# Substitutions in a minibinder against a Brevibacillus group-specific protein

The target was a group-specific protein from Brevibacillus, possibly a single domain of it.

Target sequence: MDSKSFVTFQDYISHYAIDMDYLKKGCERPDDWDKDFLFVDKWDKFDIQYTNKMYRINRFPTLIQNWDKYNQAEIFYDTDKEIKEQQDYLELERKFLNVFRNLWTCSRTFVESSISYKDIFPEDIDQNKLKELQEKLFESIMEVSELKDLEFLLKLNLRDYISTCLYFVDLNLIIWPGDFACPTYLTDQSNREFLEKICNVEGVYLCPLDS

Starting binder: MDKNEVFKKFRETKRSHNLEAMLDFLDFLDELIEKSDDEDFKDYVRYIKKLMILEVRRFIKFKPR

Predicted starting complex, target first:
Amino acid sequence: MDSKSFVTFQDYISHYAIDMDYLKKGCERPDDWDKDFLFVDKWDKFDIQYTNKMYRINRFPTLIQNWDKYNQAEIFYDTDKEIKEQQDYLELERKFLNVFRNLWTCSRTFVESSISYKDIFPEDIDQNKLKELQEKLFESIMEVSELKDLEFLLKLNLRDYISTCLYFVDLNLIIWPGDFACPTYLTDQSNREFLEKICNVEGVYLCPLDS
Amino acid sequence: MDKNEVFKKFRETKRSHNLEAMLDFLDFLDELIEKSDDEDFKDYVRYIKKLMILEVRRFIKFKPR
Repeated sequence: MDSKSFVTFQDYISHYAIDMDYLKKGCERPDDWDKDFLFVDKWDKFDIQYTNKMYRINRFPTLIQNWDKYNQAEIFYDTDKEIKEQQDYLELERKFLNVFRNLWTCSRTFVESSISYKDIFPEDIDQNKLKELQEKLFESIMEVSELKDLEFLLKLNLRDYISTCLYFVDLNLIIWPGDFACPTYLTDQSNREFLEKICNVEGVYLCPLDS
Repeated sequence: MDKNEVFKKFRETKRSHNLEAMLDFLDFLDELIEKSDDEDFKDYVRYIKKLMILEVRRFIKFKPR
């Protein structure tokens, strides 16, 4: 009997891959739009094959029943304000960053990002780091071996400057951070309680999409 | 309309959590690309379009029940 093993991250993604043929209305796409994110090309295969493994890492412990009410309570980064004027946002951002930092310490971590396609960034970020990451992530998946790279990407992601997708391969966990309702795909349910504990320690919640 | 205004509209549309608004915004971005002679601006709008497509895909997967 052969044990499943993954020699590379690409083997892992290919094993769980789903064809993302789903956006039928309202837009014309360039032929190569979906090639920029391996996860985007594969997400529907994961969803079809693993429908009960979808979660949201969320600031609220309950299902979102009414987007109008959720939107009124949601906290967003405001590019028109100074950082020090947004303490409620920064407190929430710190909670999510701590979740990702803890997960990063527990797993080899890979990232895809739109950072290479973005021209507008905050003026006060490290420009050398930006250029370095833009080169490494151009049409490519990068292993995140340094905490400062994780934090740089996640801060830009949570502040809506870029999109990222994080692959915690030793936890069979994929997280697509965005606003503070982060889609999460967990193929190995034995890690659910661990992930939930990591979230709860920081005051955020792992919510199943099906309930 | 400049890059900052496009970005602000992207964030408002994303935050609406309204699929029809998101799809309408994609059409709007296509019009901006078609009407502009500024290659730098068009590249930026194409980037925002990519981000919105990713948000539409994310929204569809994680819609409330």

All structures and effects described here are a model's predictions and remain unverified by measurement.

Mutant 1. The predicted effect of S16T+R57K on affinity was beneficial. The starting binder could not be placed reliably on the target, but this mutant could. Its T16, in helix 1, made a backbone hydrogen bond to target N71, while its K57, in helix 3, grazed target V40. Neither substitution could be credited alone, and the pair became the running best.

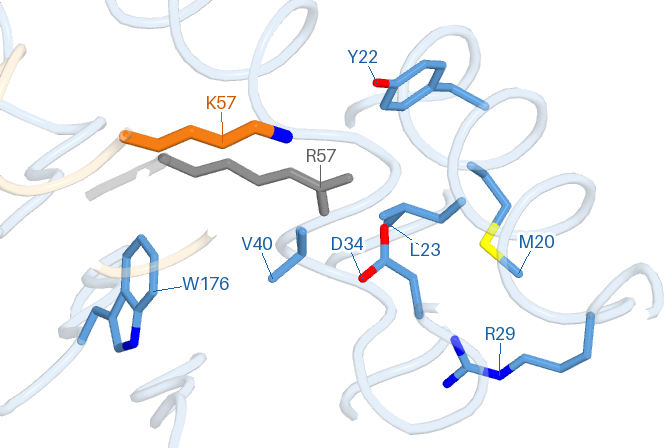
R57K near target D34, V40 and W176, with the old side chain gray, the new one orange and target residues blue. Each close-up shows one of several predicted models, with close polar atoms joined by dashes; a bond that most other predictions lack is treated as absent in the text.

Mutant 2. With K14D+F59L, the complex was expected to be less stable. Binder K14 had formed salt bridges with target D160 and D179, and binder F59 had rested against target W67. The mutant had no dependable pose. Placing a negative charge beside aspartates may have hurt, but so may shrinking F59.

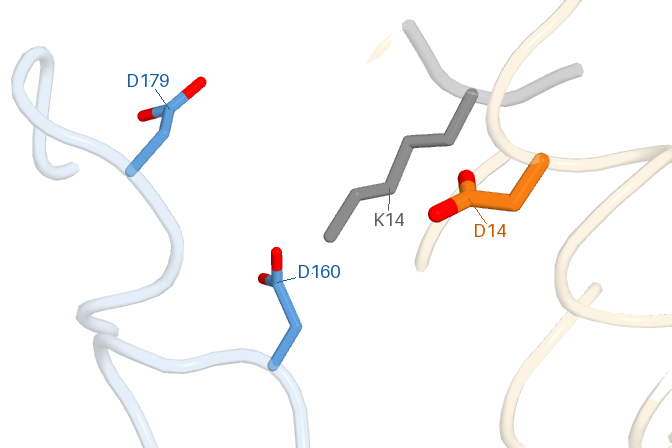
K14D with target D160 and D179.

Mutant 3. Under R58Q, modelled engagement was reduced relative to the running best. Binder R58, in helix 3, had lain against target G178 and P183 and hydrogen-bonded to the backbone of A181. Glutamine left the pose uncertain, suggesting that this version of the binder relied on arginine's reach or charge.

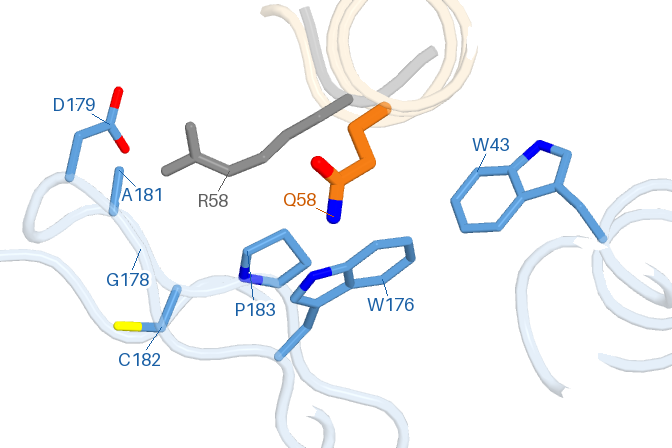
R58Q with target G178, A181 and P183.

Mutant 4. When the binder took on L51F, predicted engagement was preserved. Its L51 had only brushed target S114 and S163, whereas phenylalanine settled against S163. Elsewhere, binder K57 gained a salt bridge to target D44, but binder Y47 lost its hydrogen bond to target S114. These changes perhaps cancelled, and L51 stayed.

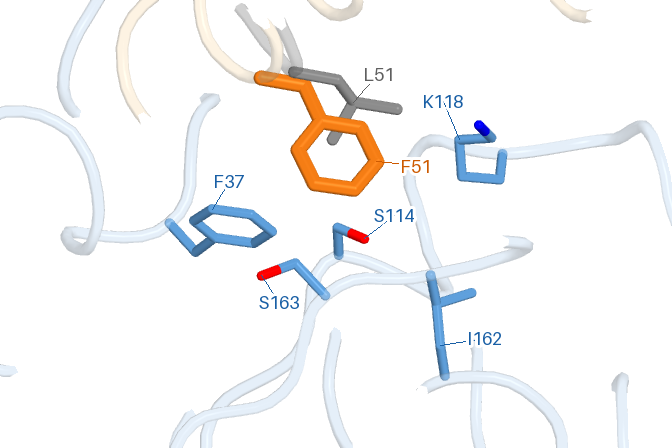
L51F with target S114, I162 and S163.

Mutant 5. The computed effect of L54R on affinity was strongly detrimental. Binder L54 had nestled among target F37, V40 and W176, and with arginine there was no credible placement. This greasy patch probably could not accommodate a long, charged side chain that is costly to strip of water.

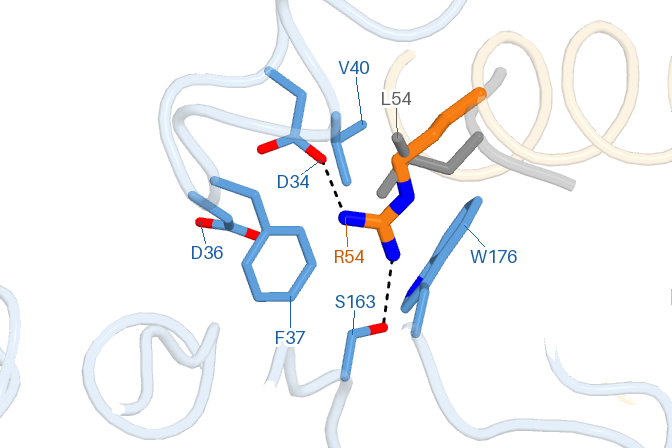
L54R with target F37, V40 and W176.

Mutant 6. With K8L, the complex was predicted to be about as stable as before. Binder K8 had paired with target D80, while leucine found no lasting partner. Binder K50 gained a salt bridge to target D36, and binder H17 a hydrogen bond to target E74, possibly offsetting the loss. K8 was retained.

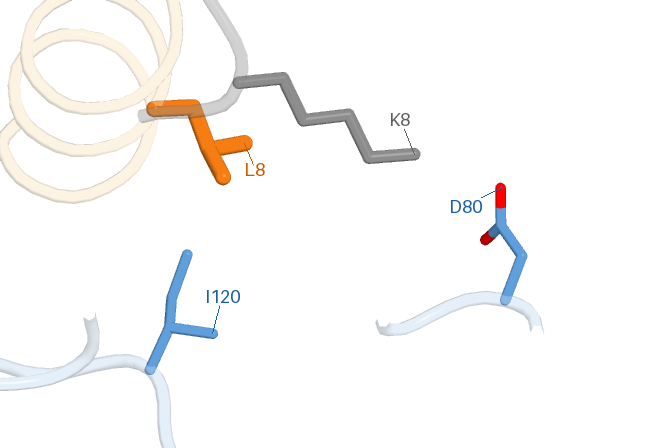
K8L with target D80 and I120.

Mutant 7. R58Y left modelled engagement far below that of the running best. Arginine's contacts with target G178, A181 and P183 gave way to an unresolved pose. A rigid ring may have fitted poorly where a flexible chain had reached the target's backbone.

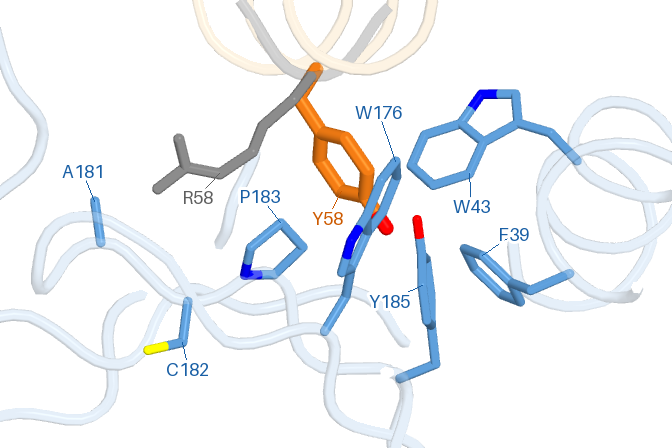
R58Y, laid onto the earlier design's pose, with target W176, A181 and P183.

Mutant 8. Once the binder took on H17F+R58V, its engagement was expected to be severely impaired. Its loop residue H17 had touched target W67 and Y70 and hydrogen-bonded to N71. Neither new side chain could replace the hydrogen bond of the old one, and the binder could not be positioned with confidence. The blame could not be divided.

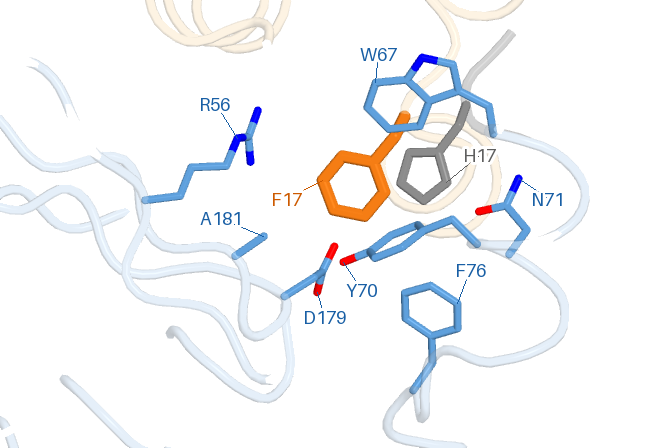
H17F with target W67, Y70 and N71.

Mutant 9. The predicted effect of K14N+R58F on affinity was highly unfavorable. The binder gave up both the charge that paired with target D160 and D179 and the arginine that reached target A181. No trustworthy pose emerged, and either loss might have sufficed.

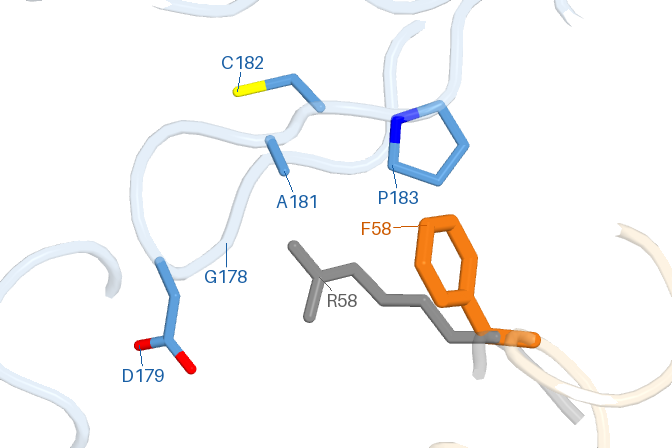
R58F, laid onto the earlier design's pose, with target G178, A181 and P183.

Mutant 10. With N4K+R58Y, the modelled complex was much less stable. Binder N4 had only skimmed target I120, and the mutant's placement was again uncertain. R58Y had fared very poorly alone, so it probably explained this result, with no evident rescue by N4K.

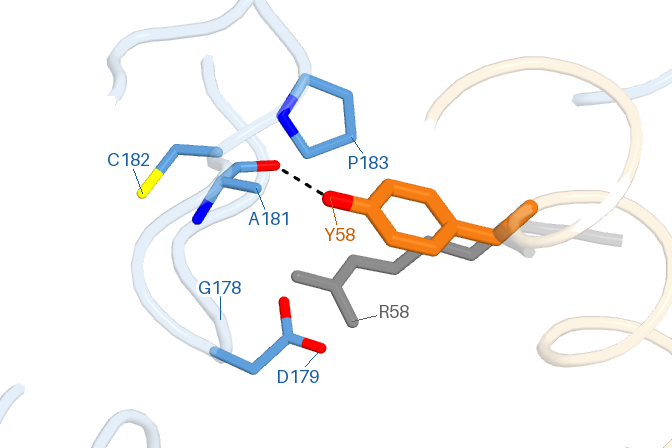
R58Y with target G178, A181 and P183.

Mutant 11. Under K61L, predicted engagement was greatly improved relative to the running best. Binder K61, in helix 3, had touched target W43 and formed a salt bridge with D47. Leucine kept only the W43 contact, so a nonpolar neighbor for that ring apparently mattered more than the charge pair. Binder L51 now met target I162, binder F62 met target F39, and binder R58 hydrogen-bonded to the backbone of target W176, although the bond from binder T16 to target N71 disappeared. This became the running best.

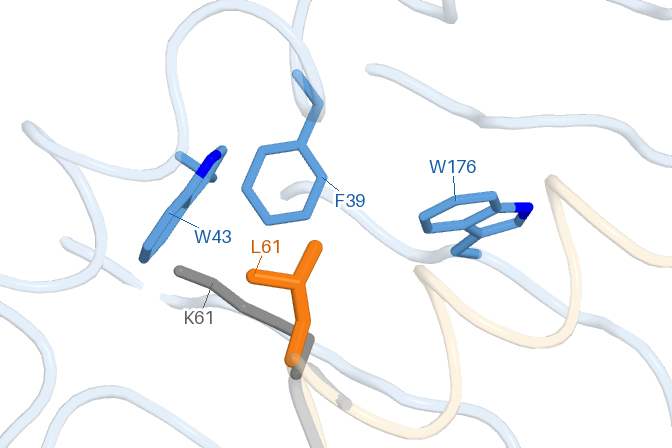
K61L, with the old binder laid onto the new pose, beside target F39, W43 and W176.

Mutant 12. When the binder took on R58H, its computed engagement was badly impaired. Histidine still touched target W176 and P183, but lacked arginine's hydrogen bond to the W176 backbone and its salt bridge to D179. The pose shifted, and helix 1 lost its links to target N71, D80 and G178. The ring may have been unable to reach that backbone at a suitable angle.

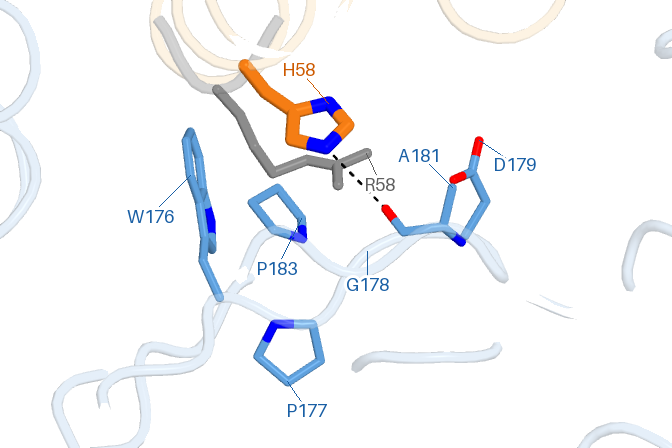
R58H with target W176, D179 and P183.

Mutant 13. The predicted effect of R58Q on affinity, now alongside L61, was beneficial. Glutamine gave up the salt bridge to target D179 but kept the hydrogen bond to the W176 backbone and the contacts with W176 and P183. The same substitution had done worse in mutant 3, so L61 plausibly seated the helix where a shorter, flexible side chain could serve. The contacts did not explain why it surpassed arginine. Q58 joined the running best.

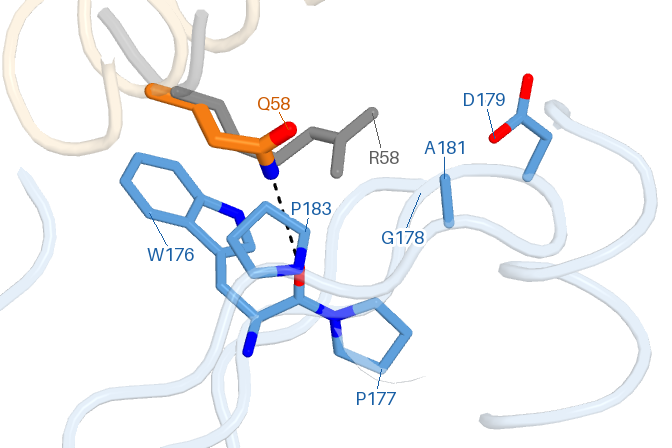
R58Q with target W176, D179 and P183.

Mutant 14. With K50L, the complex was expected to be more stable. Binder K50, in helix 3, had leaned on target Y117, and leucine contacted both Y117 and W33. A nonpolar side chain likely suited these aromatic rings better than a charged one. L50 was carried forward.

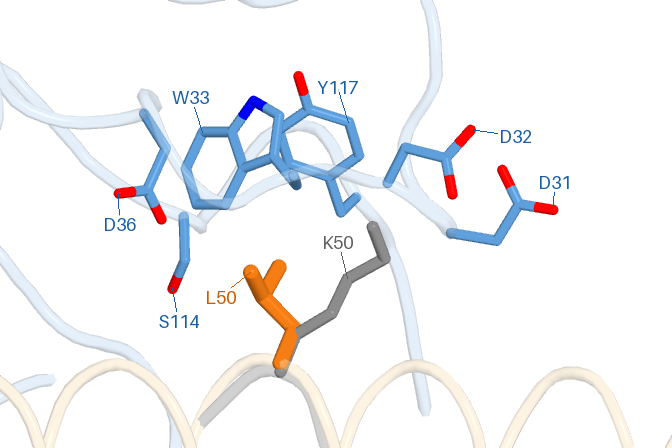
K50L with target W33 and Y117.

Mutant 15. Under P64Q, modelled engagement was comparable to the running best. Binder P64, in the terminal loop, had scarcely reached target L209, and glutamine made no persistent contact. Other contacts came and went, but this position seemed to contribute little. Proline stayed.

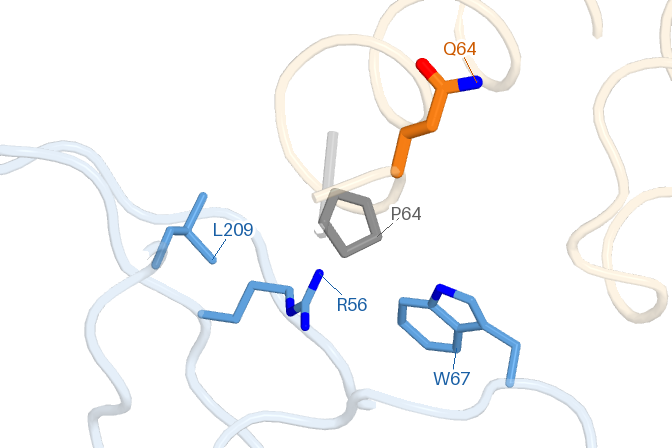
P64Q with target R56, W67 and L209.

Mutant 16. When the binder took on K57V, predicted engagement was impaired. Its K57 had lain along target V40 and hydrogen-bonded to the backbone of D34. Valine touched target W43 instead, the pose moved, and binder Q58 lost its bond to target W176. Lysine probably helped hold helix 3 in register, and it was kept.

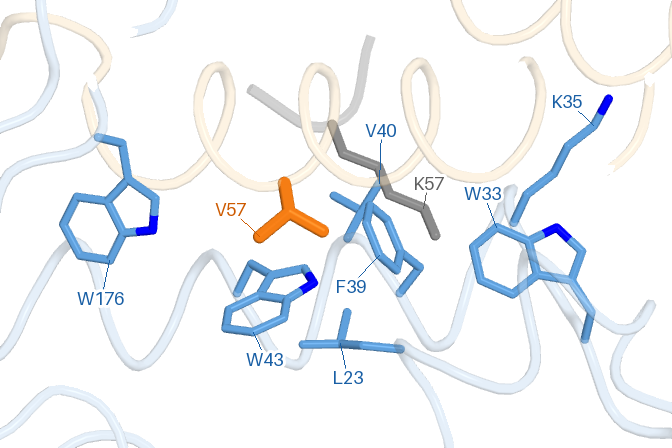
K57V with target V40, W43 and W176.

Mutant 17. For F10M, no appreciable effect on affinity was expected. Both side chains, in helix 1, made only glancing contact with target D160, although binder K14 lost some contact with that residue. The position appeared peripheral, and F10 remained.

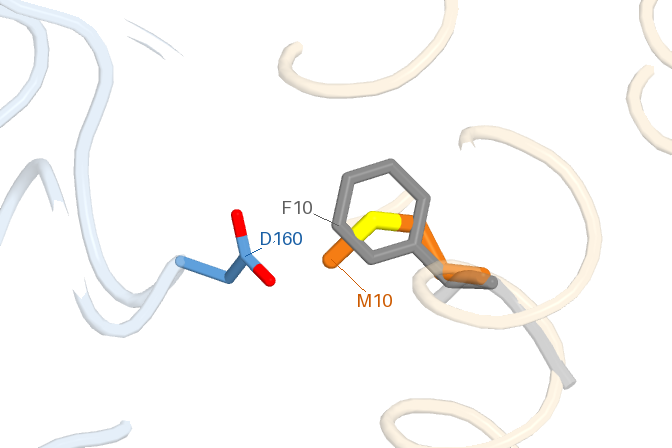
F10M with target D160.

Mutant 18. With D43N+L51Q, the complex was predicted to be far less stable. Binder position 43 had no consistent target contact before or after. At binder position 51, a nonpolar contact with target I162 was exchanged for a hydrogen bond to S163, and binder R11 lost its salt bridge to target D160. The polar glutamine was the likelier cause, but it was never tested alone.

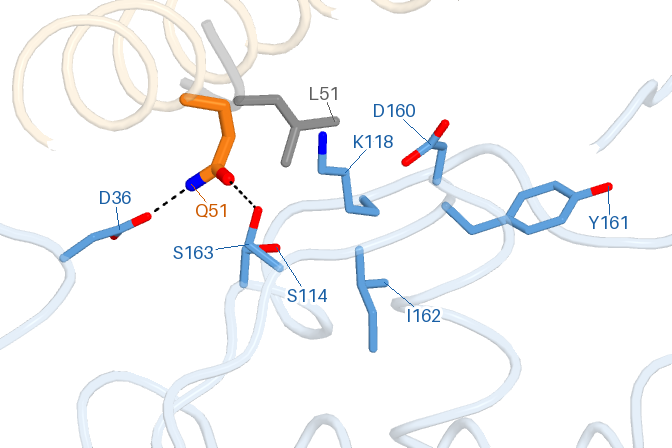
L51Q with target S114, I162 and S163.

The best design overall was mutant 14, carrying S16T+K50L+K57+Q58+L61 in place of the original residues, that is, S16T+K50L+R57K+R58Q+K61L. It had a confidently modelled interface and was predicted to bind far better than the start.

Final binder: MDKNEVFKKFRETKRTHNLEAMLDFLDFLDELIEKSDDEDFKDYVRYIKLLMILEVKQFILFKPR

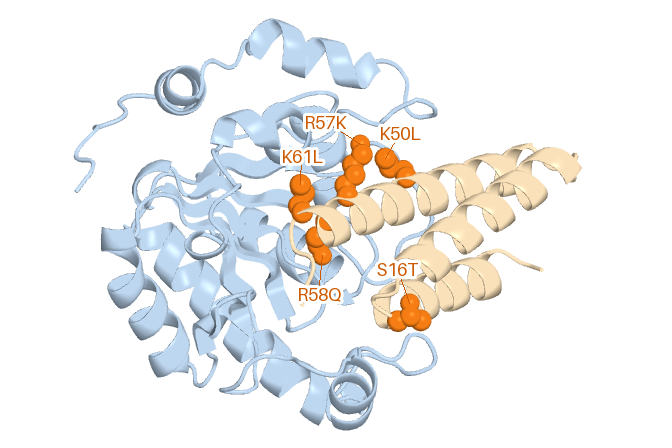
The final complex, with the target pale blue, the binder pale orange and side chains that differ from the start as orange spheres.

For this target, the predictions favored a nonpolar face on binder helix 3 and the loop after it. Binder L50 met target W33 and Y117, L51 met target I162, L54 met target F37 and W176, and L61 met target F39, V40 and W43. Binder F62, never varied, lay against target F39, M54, P183 and Y185.

They also favored flexible polar side chains that reached the target's backbone: binder K57 to target D34, and binder Q58 to target W176, with glutamine preferred only once L61 was present. On helix 1, binder R11 and K14 offered positive charge to target D160, though neither was tested alone. Binder positions 8, 10 and 64 tolerated the replacements tried.

The predictions argued against arginine at binder position 54, valine at 57 and rings at 58, and favored leucine over lysine at 50 and 61. Less certainly, because these substitutions came in pairs, they discouraged a polar residue at 51 and removing the charge at 14.